The surface this binder covers is a helical patch and the loop that follows it, where exposed hydrophobic side chains lie among charged ones. It belongs to a DUF2000 domain-containing protein from Bacillota.

Target sequence: MKCIMIVDENLPTGIIANTTAALGISLASAVNGLIGKKLLDKDGRTHQGITNIPIPILTLSKEEIKVRYDELLEKQDEDIHVIGFSEIAQKSLNYDDYGVKLLGVSKSEINYLGLCLYGPKKKINKLTGNLKMLR

The starting design is an 81-residue minibinder: SEREELERELEELAKKLEERLRREGVKDPELKAEIREPVEYKGKPYVPAVIKFKNNDVLEAFLAETMKKLIEKIRKFIREN

Here is the predicted structure of the unmutated complex.
């Protein structure tokens, strides 16, 4: 299994950071077993469990992110978890505001700040193999 | 009418946002406003209004239970932005 995130590198750094944080929270809820156990260091201090897999952050243009998200959602491959974080979500005051706004727009009008993909390593590599890393 | 008042407020906001986008150097900054058919959320009707680019990307979306409330929400947005 492999996890990757895709963001628009032209976004402000704080927006990119928030986008990946939101996607990570959604992923941890959607997929069991991504959080490792608590660990001890040499002095016996407990360290909270964190992600137990790498999460590379790759880049695409805004336009390419939308095309990828829409294609993945239409394909509906049961082996791949796809999570998107839209501009509408980022601009919403709260979750009810977000829900109401989504009903007022069509899929053709929604753009995404980032995506998270989680699935079989070969499938994820095939989808993302030539994408560059966020610098 | 309330619809005409809403259209005027949306046009004012669209012009204000377009001017800001031009100052920021945004390519193709032209915006248009659209009032849409009501939608239902948690058993309540809402009237949507959007401001969008020529390429159909939505820049701002506003929803309220009535056109009067939608006008007030847009006026507040104009004052605060």
């Amino acid at each position: 299994m492999k996890c990757i995130m895709i963001v628009d590198e032209n976004l402000p750094t704080g927006i990119i950071a928030n986008t990946t944080a939101a996607l990570g929270i959604s992923l941890a809820s959607a997929v069991n077993g991504l959080i490792g156990k608590k660990l001890l260091d040499k002095d016996g201090r407990t360290h909270q469990g964190i992600t137990n897999i790498p999460i590379p952050i790759l880049t695409l243009s805004k336009e390419e992110i939308k095309v990828r998200y829409d294609e993945l959602l239409e394909k509906q491959d049961e082996d791949i978890h796809v999570i998107g974080f839209s501009e509408i979500a980022q601009k919403s005051l709260n979750y009810d505001d977000y829900g109401v706004k989504l009903l007022g727009v069509s899929k053709s009008e929604i753009n995404y700040l980032g995506l998270c993909l989680y699935g079989p390593k070969k499938k994820i590599n095939k989808l993302t193999g030539n994408l560059k890393m966020l610098r | 009418s309330e619809r005409e008042e809403l259209e005027r407020e949306l046009e004012e906001l669209a012009k204000k946002l377009e001017e800001r986008l031009r100052r920021e150097g945004v390519k193709d900054p032209e915006l248009k406003a659209e009032i849409r058919e009501p939608v239902e959320y948690k058993g309540k009707p809402y009237v949507p209004a959007v401001i969008k680019f020529k390429n159909n990307d939505v820049l701002e979306a506003f929803l309220a239970e009535t056109m009067k409330k939608l006008i007030e929400k847009i006026r507040k947005f104009i004052r605060e932005n």

The binder meets the target with its strands and loops, and every mutation below is made in the binder. All structures and outcomes here are computed predictions, plausible but not checked by experiment.

## Trial 1: R36->K

Can lysine stand in for a loop arginine, as in R36->K? The variant ranks lower. R36 forms a salt bridge with target E109 and a hydrogen bond to the backbone of target G104, while the lysine variant cannot be placed reliably. Positive charge alone seems insufficient.

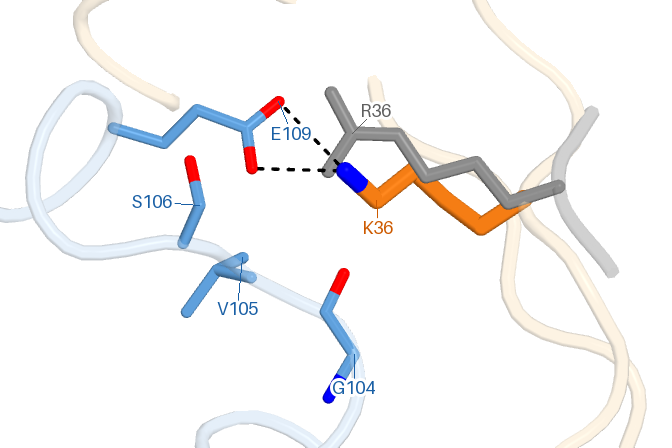
R36->K near target G104 and E109, with the old side chain gray, the new one orange and target residues blue. The close-ups each come from a single predicted structure, whose polar contacts are dashed; the discussion ignores those that don't recur across predictions.

## Trial 2: Y46->G

What does Y46->G do on the third strand? It lowers the ranking. The tyrosine rests against target V100, and without it the binding arrangement is uncertain. Glycine removes that packing and may also loosen the strand.

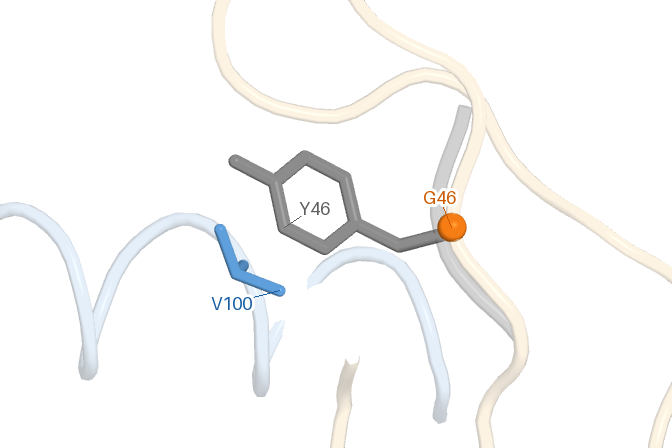
Y46->G beside target V100, with the variant laid onto the earlier design's pose.

## Trial 3: D57->S + A61->I

How does the pair D57->S + A61->I fare? It ranks higher and becomes the best design so far. In the loop, serine keeps the aspartate's hydrogen bond to target N111. On the fourth strand, alanine hardly reaches target K101, whereas isoleucine packs against target K101 and G104. Added packing is a plausible reason, but neither mutation is tested alone.

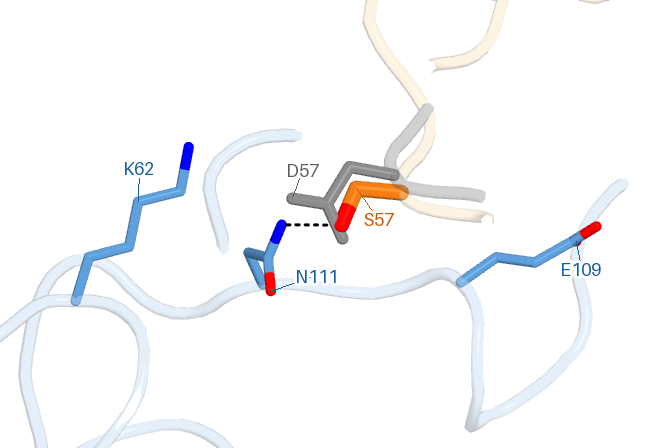
D57->S with target K62, E109 and N111.

## Trial 4: L17->K + Y46->G

With that pair carried forward, what comes of L17->K + Y46->G? The design ranks far lower. L17, in the first helix, has no lasting contact with the target, while Y46 covers target V100. No dependable complex emerges, and this trial cannot separate the two effects.

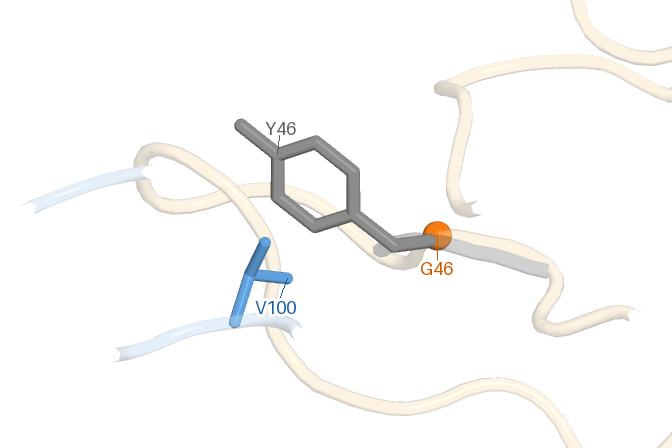
Y46->G and target V100, with the variant superimposed on the earlier design's pose.

## Trial 5: Y46->G

And if Y46->G alone is made in the best design so far? This also ranks far lower. The ring that meets target V100 is gone and the binder's placement is again unclear, so a large drop does not require the mutation at binder position 17.

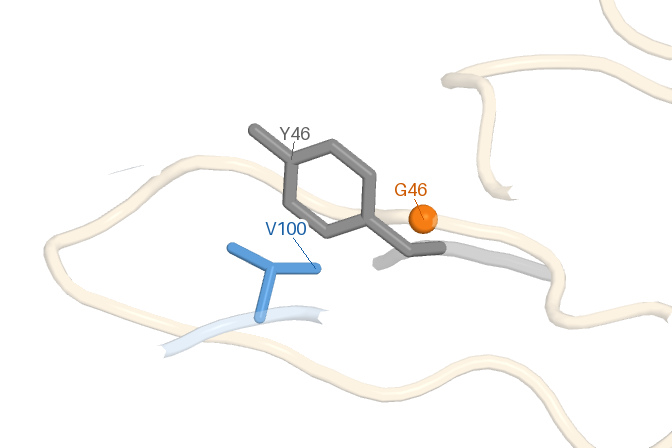
Y46->G next to target V100.

## Trial 6: P48->G

Where does P48->G, farther along the third strand, leave the design? Lower in the ranking. Proline lies against target G104, but glycine makes no steady contact. Because that target residue has no side chain, proline's compact ring probably fits closely over its exposed backbone.

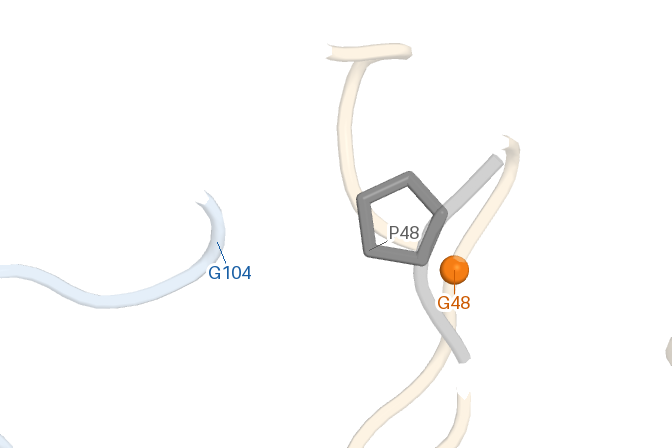
P48->G opposite target G104.

## Trial 7: F77->Y

Does adding a hydroxyl with F77->Y matter? The ranking is about the same, and the mutation is not kept. Neither ring at this position in the second helix makes steady contact with the target.

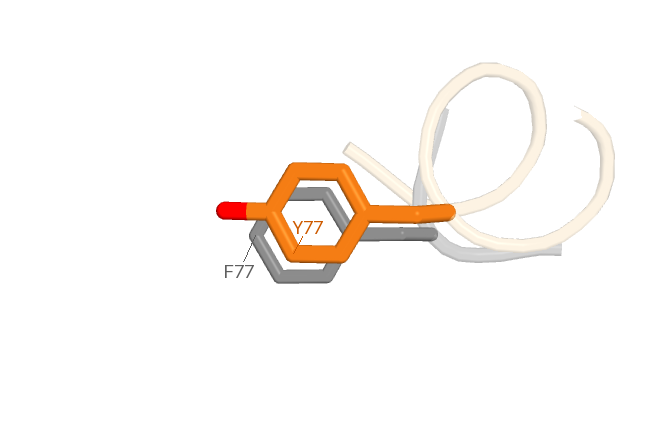
F77->Y, with no target residue close enough to draw.

## Trial 8: Y41->P

What happens with Y41->P on the second strand? The variant ranks far lower. Y41 hydrogen-bonds to target D96 and spreads across target D96, G99, V100 and L103; with proline, the model finds no convincing arrangement. Proline lacks the broad aromatic face and may also disturb the strand, having no backbone amide hydrogen.

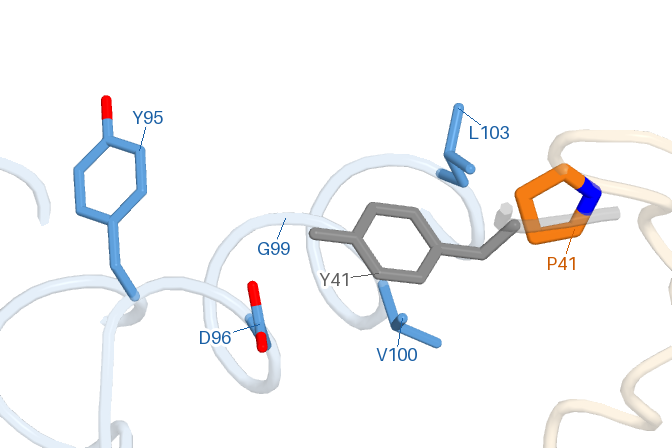
Y41->P facing target Y95, D96, G99, V100 and L103.

## Trial 9: Y41->H + K42->N

What about Y41->H + K42->N? Together they rank lower. Histidine keeps the hydrogen bond to target D96 and the packing against target V100 and L103, but stops packing against D96 and G99. In the adjoining loop, asparagine only grazes target D96, where lysine makes a salt bridge. Either loss could contribute.

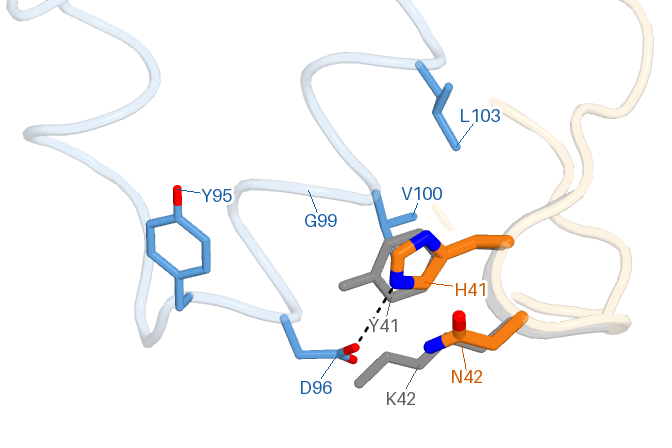
Y41->H + K42->N near target D96, G99, V100 and L103.

## Trial 10: E40->Y

How does an extra aromatic ring, from E40->Y, affect the design? Its rank hardly moves, so E40 stays. Both side chains at this second-strand position merely brush target L103, which suggests that the ring has little to pack against.

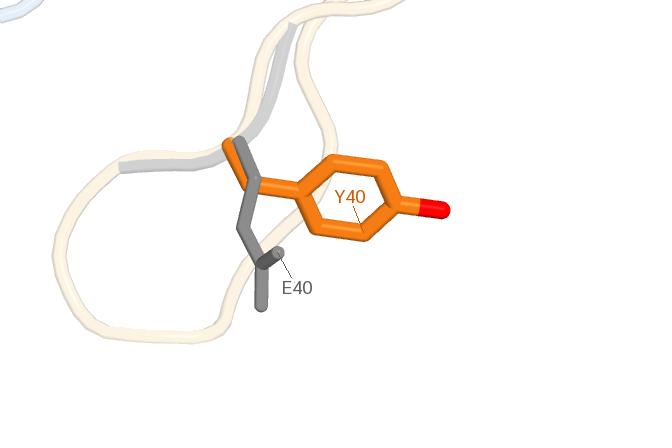
E40->Y, with no target residue near enough to be shown.

## Trial 11: Y46->F

What follows when Y46->F removes a hydroxyl? The two designs rank about level, and tyrosine is retained. Phenylalanine covers target V100 as tyrosine does. Taken with the glycine trials, this points to the ring as the useful part.

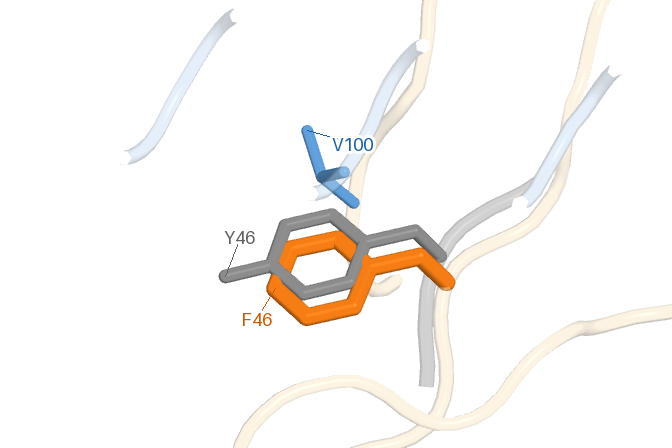
Y46->F alongside target V100.

## Trial 12: P48->R

How does a long, charged side chain do in P48->R? It ranks lower. Arginine replaces proline's packing with a hydrogen bond to the backbone of target G104. Binder I61 gains target I88 but loses G104, and binder Y41 loses its hydrogen bond to target D96 and its packing against target L103. The new bond apparently comes at the expense of the surrounding fit.

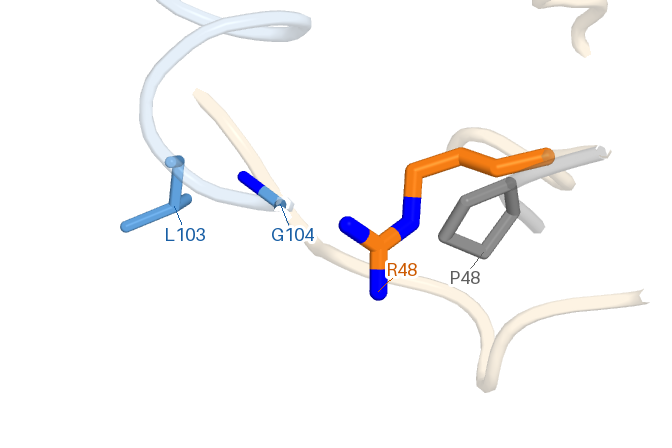
P48->R by target L103 and G104.

## Trial 13: L63->A

What is the effect of shortening a fourth-strand side chain with L63->A? The variant ranks far higher and is now the best design so far. Leucine contacts target V100 and K101; alanine keeps only V100, while binder I61 gains packing against target I88. The smaller residue may let the strand settle more comfortably, though the contacts do not fully explain so large a gain.

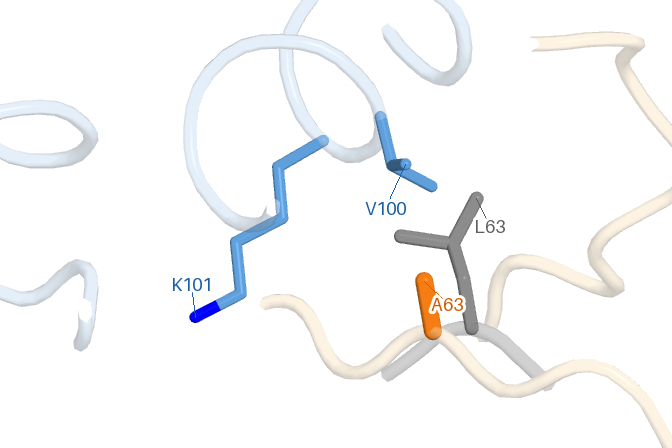
L63->A with target V100 and K101.

## Trial 14: S57->L

Building on that design, what does S57->L bring? A higher rank, making this the best design so far. Serine's hydrogen bond to target N111 gives way to leucine packing against target K66, E109 and N111. These polar residues have carbon-rich stems, which probably offer leucine a suitable surface.

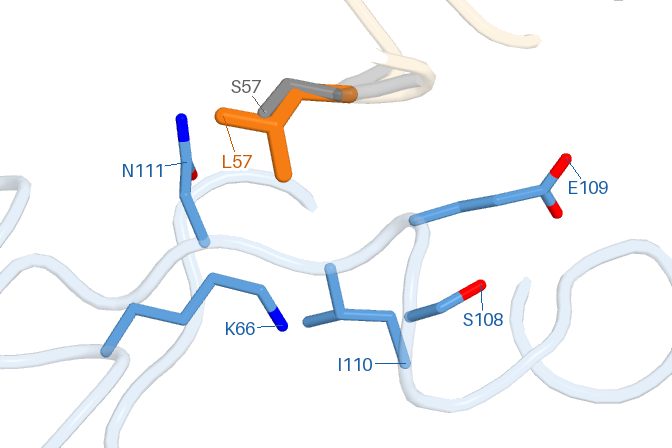
S57->L among target K66, E109 and N111.

## Trial 15: R36->K + K52->W

How does R36->K + K52->W compare? It ranks far lower. Lysine at binder position 36 keeps the salt bridge to target E109 but loses the hydrogen bond to target G104. On the third strand, tryptophan trades K52's salt bridge with target E109 for packing. Binder N56 also loses a hydrogen bond to target S108, and binder I61 leaves target G104. The tryptophan's own share of the drop is unknown.

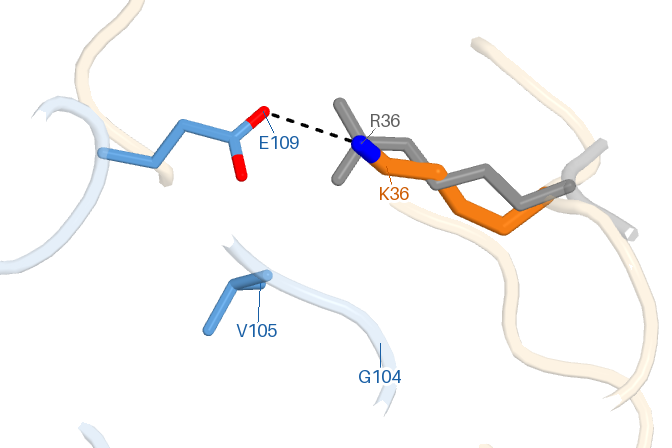
R36->K near target G104, V105 and E109.

## Trial 16: L57->A

What does trimming the loop side chain with L57->A do? The design ranks lower. Leucine lies against target K66, E109 and N111, whereas alanine only skims the last two. Reach seems to matter here, beyond simply being nonpolar.

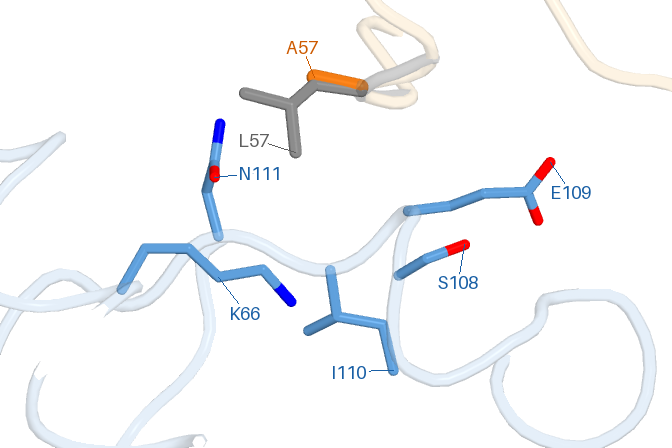
L57->A beside target K66, E109 and N111.

## Trial 17: V39->A + I61->V

Where do the smaller strand residues of V39->A + I61->V place the design? Below the best design so far. Alanine still meets target L103, as V39 does. Valine at binder position 61 keeps target I88 and K101 but exchanges G104 for V105. The packing may be less snug, although neither mutation can be singled out.

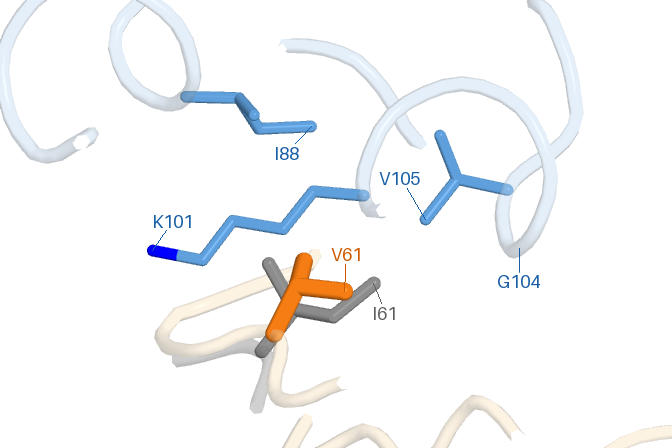
I61->V with target I88, K101, G104 and V105.

## Trial 18: V58->K

What results from adding a positive charge to the loop with V58->K? The ranking falls a long way. Valine packs against target E109 and shares a backbone-to-backbone hydrogen bond with it; lysine loses both and sits near the positive target K91. Binder I61 gains target V105, but binder N56 loses target S108, and binder L57 loses target K66 and E109. Charge repulsion may be displacing the loop.

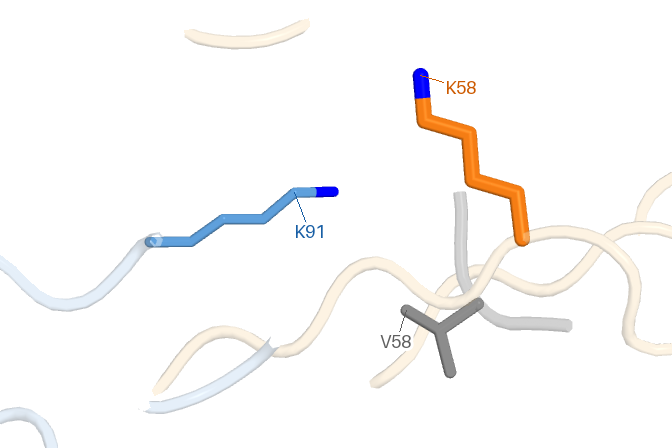
V58->K near target K91, with the old binder laid onto the new pose.

## Trial 19: R36->I

How does the hydrophobic replacement R36->I fare? It ranks lower. Isoleucine packs against target G104 but gives up both the hydrogen bond there and the salt bridge to target E109. Binder P48 and I61 lose their packing against target G104, as does binder V58 against target E109. Arginine's branched, charged tip probably helps position its neighbors by linking those target residues.

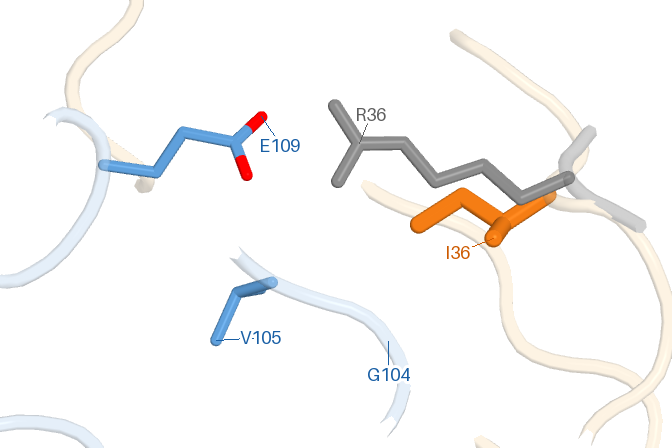
R36->I near target G104, V105 and E109.

## The final design

The overall best is the design from trial 14, which ranks far higher than the start and has a confidently predicted interface. It carries D57->L + A61->I + L63->A, with position 57 passing through serine on the way.

Final sequence: SEREELERELEELAKKLEERLRREGVKDPELKAEIREPVEYKGKPYVPAVIKFKNNLVLEIFAAETMKKLIEKIRKFIREN

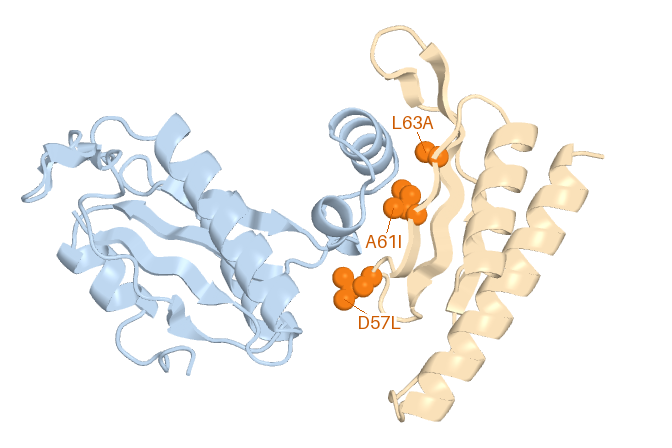
The whole final complex, with the target pale blue, the binder pale orange and side chains that differ from the start as orange spheres.

## What this target wants

Over target D96 to L103, the predictions favor aromatic cover: a tyrosine at binder position 41 and a ring at 46, where tyrosine and phenylalanine do about equally well. Binder V39 adds packing against target L103, and binder K42 pairs with target D96. Around target G104, they favor a compact proline at binder position 48. The best design also has isoleucine at 61, and a small alanine at 63 is strongly preferred to leucine.

At target E109, the favored arrangement has salt bridges from binder R36 and K52, a backbone hydrogen bond from binder V58, and a nonpolar side chain with leucine's reach at 57. Binder N56 hydrogen-bonds to target S108, while the binder's L59 backbone and E60 side chain engage target K91.

The predictions argue against glycine at binder positions 46 and 48, proline at 41, arginine at 48, alanine at 57, lysine at 58, and lysine or isoleucine at 36. Overall, they favor matching each side chain's size to its position while keeping the neighboring hydrogen bonds and salt bridges intact.